The binder covers a surface made largely of loops, with hydrophobic patches, exposed backbone and scattered charges, on a phage head-tail joining protein from Gemmata sp. SH-PL17. All structures and binding effects here come from computation and have not been tested experimentally.

Target sequence: MALDLSGDWALIDDPITISYESRLTENTYSAPAAVSYAQRNDVTKEDLDALSAFISKGLLQKDATVFHVWTAKLNGTVPAIKDRVTYAGEKWTVQIVGIRDRDANGPQRHRLVCSKFQG

Starting binder, a 94-residue helical miniprotein: SSEARRALRRVKRLAQELPPAAQEHYEDIREYLLRASSARNIARQLLSIVDLLEDAGLESEALEIIKRLSRRIHNAGSPEVFEEVRELVREVFQ

Backbone model:
């Protein structure tokens, strides 16, 4: 099926702009860049179970969140584990990345399950 | 380099030992790796695979070799390095 989903970002309700930092090496990050047309959602129970299995036992729902970001808005960047998101004064670490809305050209939306950054 | 190739093949085999849910995450990262359009993105996705394996409790000297490979790819960053590493990644992961 030859669907083109690259423009679907324009259809979302209540888009947000997040600040995104790509992890370049184990200890270095890109300069923050704005990513528009993102969405924020609460984590599901499945998300918390996955985070508990891989990252940290005892994570509460308030310590985790989901961001959706679109390939078209990432300026050539592809999400990766340990990237960082800042939104509304809070910092988050990307722990799980999932492909959503795939078309013939590849992943068009990425689902980022994040835990709250602890400095 | 034959050291890098062997380490990547070991990582691919280690990924087979992941729990099923984590294998789904591995397959998404593998897709990002194979579709990467720059050396920098390859380097970042290699680190993601290492993070996934380490978070799942899997250990190997291969993981340290891949971390060093990632740093070298990032530091060099040239189109020539990209083409060389992309071919290696396709050989191992496709």
């Amino acid at each position: 099926m030859a669907l083109d989903l690259s423009g679907d970002w324009a259809l979302i309700d209540d888009p947000i702009t997040i600040s995104y930092e790509s992890r370049l090496t184990e200890n270095t990050y890109s300069a923050p860049a704005a990513v528009s047309y993102a969405q924020r959602n609460d984590v599901t129970k499945e998300d918390l179970d996955a985070l508990s299995a891989f990252i940290s036992k005892g994570l509460l729902q308030k310590d985790a969140t989901v961001f959706h970001v679109w390939t078209a808005k990432l300026n050539g960047t592809v999400p990766a584990i340990k990237d960082r998101v800042t939104y509304a004064g809070e910092k988050w670490t990307v722990q799980i990345v999932g492909i959503r809305d795939r078309d013939a050209n590849g992943p068009q939306r990425h689902r980022l399950v994040c835990s709250k950054f602890q400095g | 380099s034959s050291e890098a190739r062997r380490a990547l093949r070991r990582v691919k085999r280690l990924a087979q030992e992941l729990p099923p849910a984590a294998q789904e995450h591995y397959e998404d990262i593998r897709e990002y790796l194979l579709r990467a359009s720059s050396a920098r993105n390859i380097a970042r996705q290699l680190l993601s695979i290492v993070d996934l394996l380490e978070d799942a409790g899997l250990e190997s000297e291969a993981l340290e070799i891949i971390k060093r490979l990632s740093r070298r790819i990032h530091n060099a960053g040239s189109p020539e390095v990209f083409e060389e590493v992309r071919e290696l990644v396709r050989e191992v992961f496709q």

Every mutation is in the binder. Each variant is built on and compared with the reference, the best design so far.

Problem: Binder Leu47, in helix 3, rests against target Arg23 and Thr25. What does L47Y do?

Solution: Computed binding goes down. The tyrosine touches target Arg23 and Glu26 but not Thr25, and binder His74 also loses Thr25. The ring or its hydroxyl may unsettle the packing along this loop.

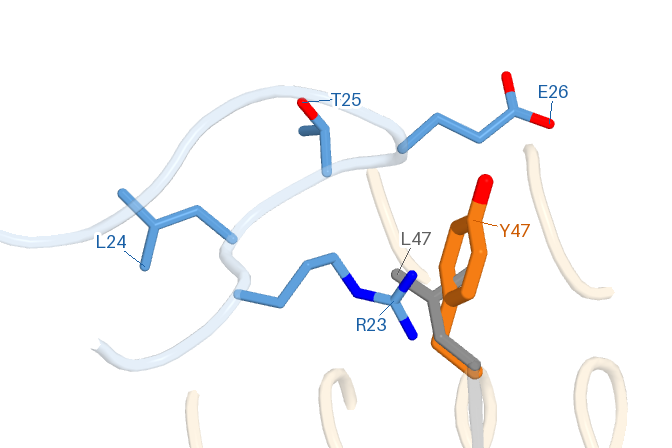
L47Y beside target Arg23, Thr25 and Glu26, with the old side chain gray, the new one orange and target residues blue. These views use one predicted model apiece and draw its polar contacts as dashes; the description keeps to bonds found in a majority of the models.

Problem: Binder Ala22 touches target Phe54. Binder Arg44 forms a salt bridge with target Asp83 and hydrogen bonds to Ser22 and the backbone of Arg23 and Val78. How does A22L+R44D fare?

Solution: The predicted loss is large, and no reliable binding arrangement emerges. Aspartate is short and would likely repel target Asp83, but the bulkier leucine could share the blame.

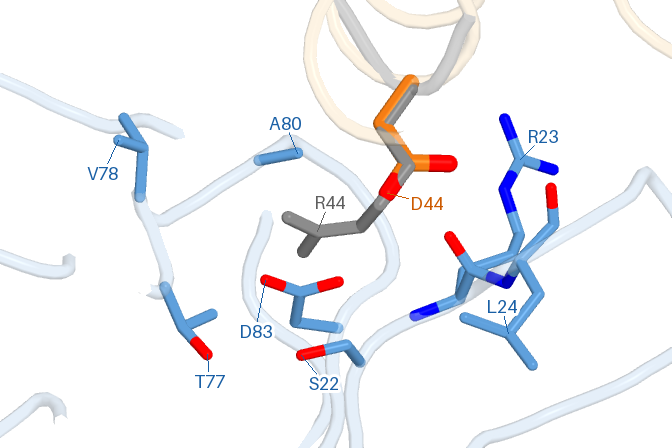
R44D, overlaid on the reference pose, near target Ser22, Arg23, Val78 and Asp83.

Problem: Binder Arg40, in helix 3, leans on target Leu24. What follows from R40I?

Solution: Predicted affinity is much lower. Isoleucine finds no lasting contact with the target. Its branched shape may suit this site poorly, though the contacts hardly explain so large a drop.

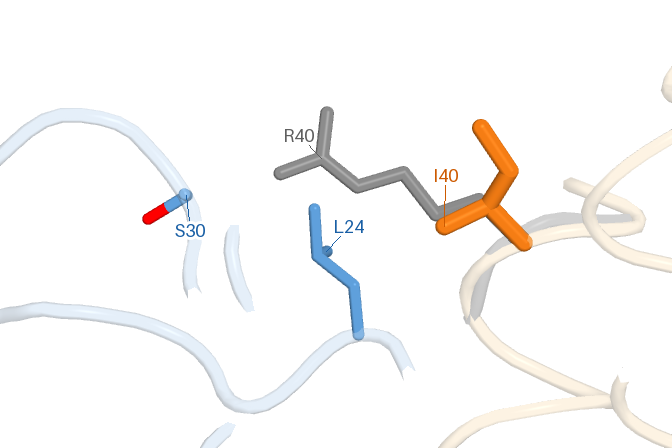
R40I with target Leu24 and Ser30.

Problem: Binder Asp55, in helix 3, touches target Phe54 and Ile55 and pairs with Lys82. What is the effect of D55A?

Solution: Computed binding goes up, and this variant becomes the reference. Alanine keeps only the contact with target Phe54. Holding a carboxylate against hydrophobic side chains probably costs more than the salt bridge repays.

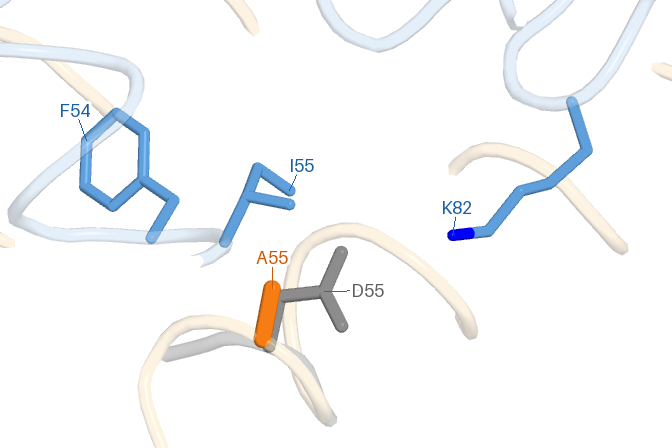
D55A with target Phe54, Ile55 and Lys82.

Problem: Binder Asp28 hydrogen bonds to the backbone of target Ile99, and binder Gln45 to that of Pro79. What happens with D28W+Q45M?

Solution: A large predicted loss follows. Tryptophan lies against target Val97, Gly98 and Ile99, and methionine against Val78 and Ala80, but both hydrogen bonds vanish. Covering polar backbone without supplying a partner is a plausible cost, though the two mutations cannot be judged separately.

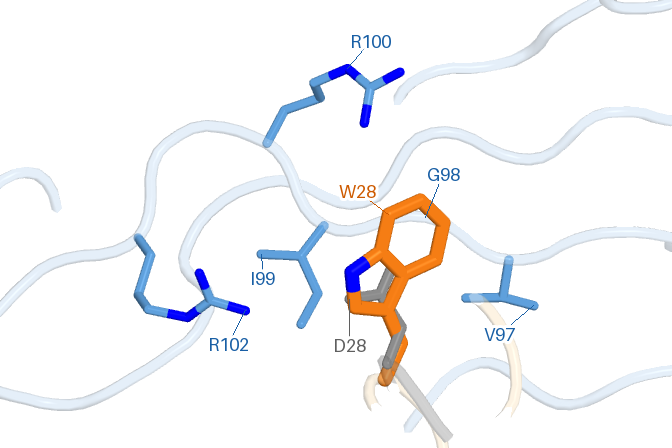
D28W beside target Val97, Gly98, Ile99 and Arg102.

Problem: In helix 3, binder Gln45 bonds to the backbone of target Pro79, while binder Leu47 meets target Arg23 and Thr25. Where does Q45K+L47A lead?

Solution: Computed binding falls sharply, and the binder has no dependable placement. Lysine may be a poor substitute for the amide, and alanine offers little packing surface. Either or both could be responsible.

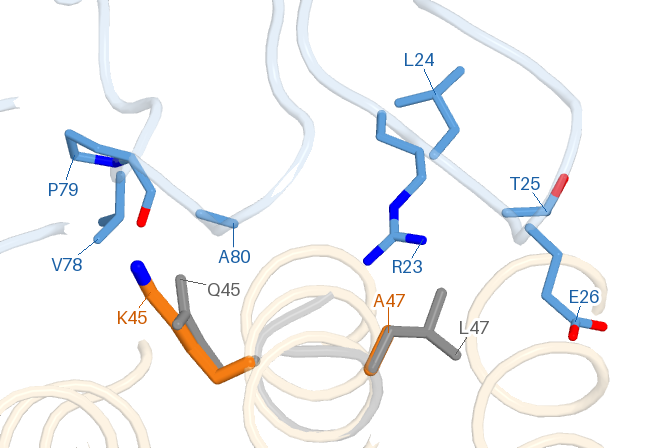
Q45K+L47A, overlaid on the reference pose, near target Arg23, Thr25 and Pro79.

Problem: Binder His25, in helix 2, sits against target Ile96, and binder Leu47 against target Arg23 and Thr25. What comes of H25N+L47F?

Solution: Predicted affinity is higher, so both mutations enter the reference. Asparagine keeps target Ile96 and adds a hydrogen bond to the Val97 backbone, while binder Ile29 now reaches target Ile81 and Val97. Phenylalanine meets target Thr25 and Glu26, retaining the threonine contact that tyrosine loses. Helix 2 seems to seat more closely, but this variant cannot divide the credit.

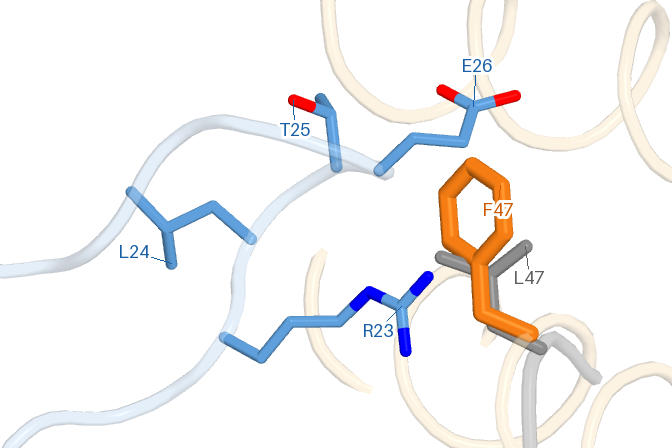
L47F beside target Arg23, Thr25 and Glu26.

Problem: Binder Tyr32, in helix 2, contacts target Val78, Pro79, Val97 and Ile99 and hydrogen bonds to His110. How does Y32L compare?

Solution: It brings a predicted gain and is carried forward. Leucine gives up the hydrogen bond but still touches target Val78, Val97, Ile99 and His110. Binder Asn25 gains a bond to the backbone of target Gln95. A smaller aliphatic group probably fits this mostly hydrophobic patch more comfortably.

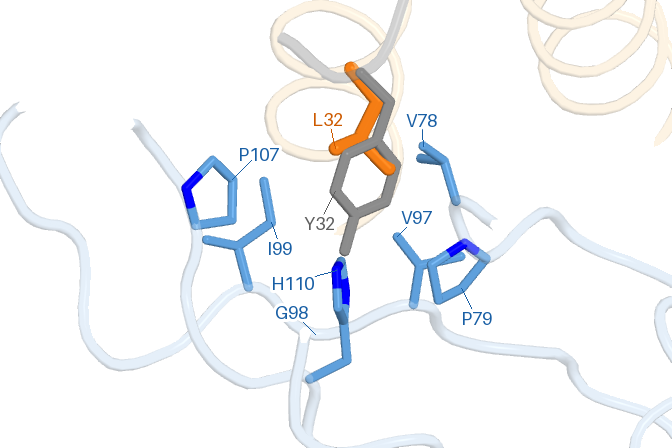
Y32L among target Val78, Val97, Ile99 and His110.

Problem: Binder Ser48, in helix 3, nestles against target Ile81 and hydrogen bonds to its backbone. What does S48N change?

Solution: Predicted affinity is far lower, with no trustworthy model of the complex. Asparagine can form hydrogen bonds too, but is probably too large for so close an approach.

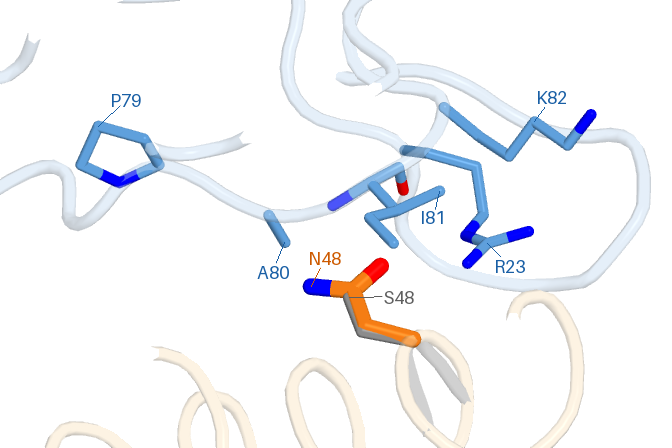
S48N, overlaid on the reference pose, near target Ala80, Ile81 and Lys82.

Problem: Binder Arg40 now only grazes target Leu24 and Ser30. What is the result of R40E?

Solution: Computed binding is essentially unchanged, and the reference stays. Glutamate just brushes target Leu24. Tolerance of a reversed charge suggests that the positive charge contributes little here.

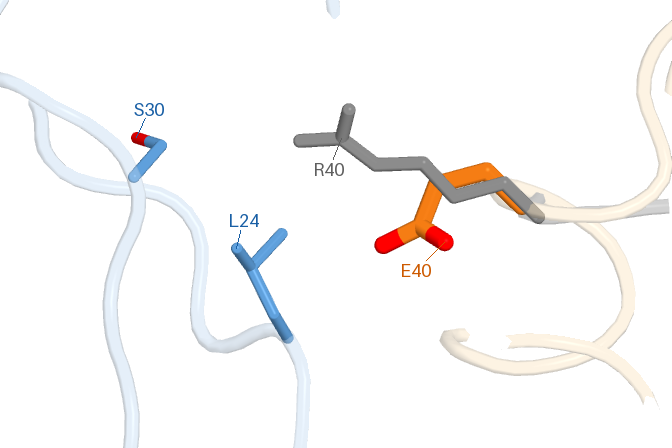
R40E with target Leu24 and Ser30.

Problem: Starting again from binder Arg40 and its faint contact with target Leu24 and Ser30, what does R40Y do?

Solution: Predicted affinity holds about level, so arginine remains. Tyrosine settles on target Leu24, while binder Phe47 loses target Arg23 and Glu26, perhaps an even trade. The earlier drop with isoleucine may reflect that residue's shape or the different reference.

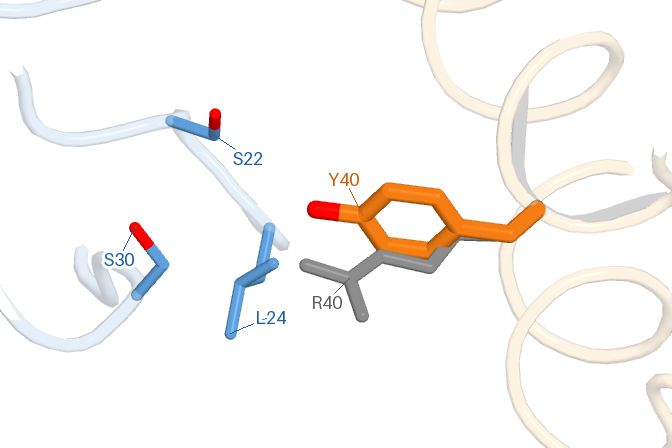
R40Y with target Ser22, Leu24 and Ser30.

Problem: Binder His74, in helix 4, lies against target Leu24. How does H74M turn out?

Solution: There is no clear predicted gain or loss, and histidine stays. Methionine touches the same leucine, suggesting that this contact does not depend on a ring.

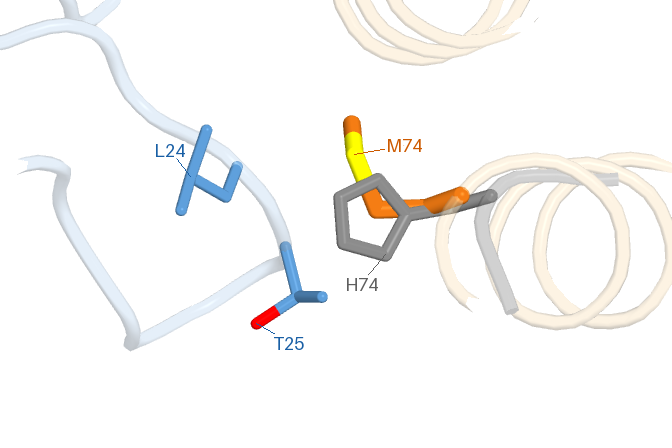
H74M with target Leu24 and Thr25.

Problem: Binder Asn25 touches target Ile96 and hydrogen bonds to the backbone of Gln95 and Val97. What happens with N25H?

Solution: Computed binding goes down steeply. Histidine keeps target Ile96 but neither hydrogen bond. This reversal isolates the value of Asn25 in the current reference: its compact amide, both donor and acceptor, apparently matches the target backbone as the ring cannot.

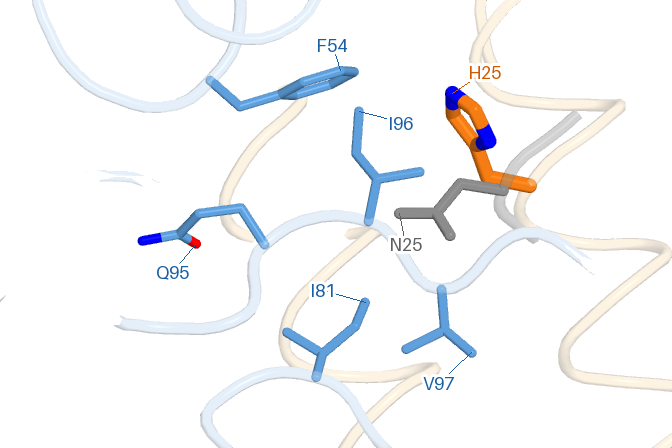
N25H beside target Gln95, Ile96 and Val97.

Problem: Binder Ile29, in helix 2, presses against target Ile81. What is the effect of I29L?

Solution: The variant suffers a large predicted loss. Leucine only skims target Ile81 and Val97, and binder Asn25 loses its hold on target Gln95 and Ile96. Moving the branch point along the side chain probably disturbs how the helix sits.

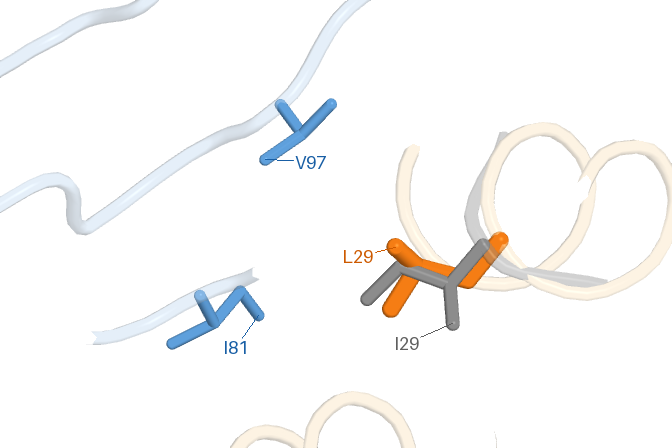
I29L with target Ile81 and Val97.

Problem: Binder His74 has target Leu24 as its partner. What follows from H74Y?

Solution: Predicted affinity is about the same, and the mutation is not kept. Tyrosine reaches target Thr25 as well as Leu24, but extra contact at this edge seems to matter little.

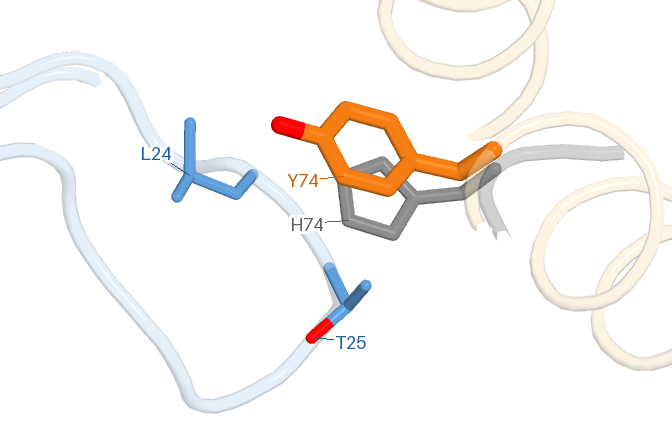
H74Y with target Leu24 and Thr25.

Problem: Binder Asn41 touches target Val78, and binder Arg71 forms a salt bridge with target Glu26. How does N41K+R71H fare?

Solution: Computed binding stays roughly where it is, as does the reference. Lysine keeps target Val78 and bonds to the Gly76 backbone, and histidine touches target Thr25. Binder Lys67 takes over the salt bridge to target Glu26, which may offset the missing arginine.

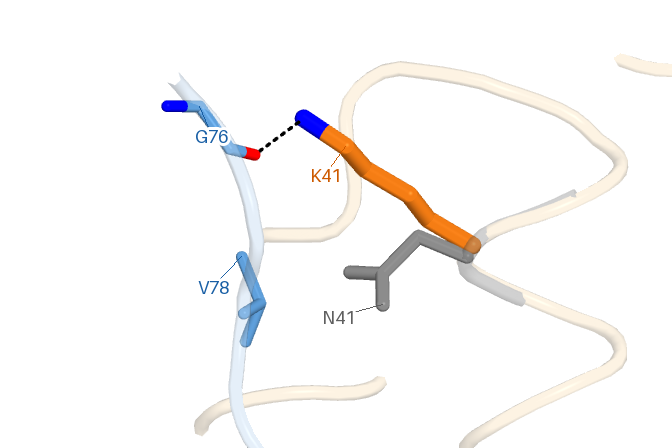
N41K with target Gly76 and Val78.

The best design overall carries H25N+Y32L+L47F+D55A. Its interface is modeled with confidence, and its predicted affinity is much higher than that of the starting binder.

Final sequence: SSEARRALRRVKRLAQELPPAAQENYEDIRELLLRASSARNIARQLFSIVDLLEAAGLESEALEIIKRLSRRIHNAGSPEVFEEVRELVREVFQ

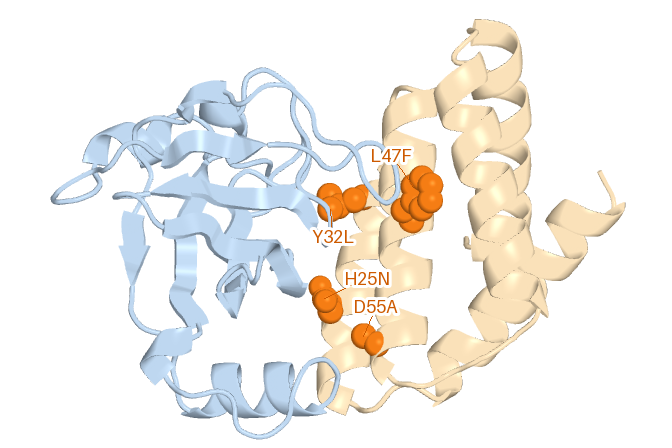
The final complex, with the target pale blue, the binder pale orange and side chains that differ from the start as orange spheres.

The predictions favor a binder that pairs the target's exposed backbone with well-sized polar groups. Binder Asn25 does this at target Gln95 and Val97, and the small binder Ser48 at target Ile81. Binder Asp28, Gln45 and Arg44 also bond to backbone, with Arg44 adding a salt bridge to target Asp83. All three look worth keeping, although each is changed only alongside another mutation.

For packing, the models prefer isoleucine at binder position 29 against target Ile81, leucine at 32 among target Val78, Val97 and Ile99, and alanine at 55 beside target Phe54. Phenylalanine at 47 sits along target Arg23, Thr25 and Glu26, though its own contribution is never isolated. Binder positions 40 and 74 accept varied side chains without a predicted gain.

The computed results argue against histidine at binder position 25, leucine at 29, isoleucine at 40, tyrosine at 47, asparagine at 48 and aspartate at 55. More broadly, they caution against trading a backbone hydrogen bond for extra bulk.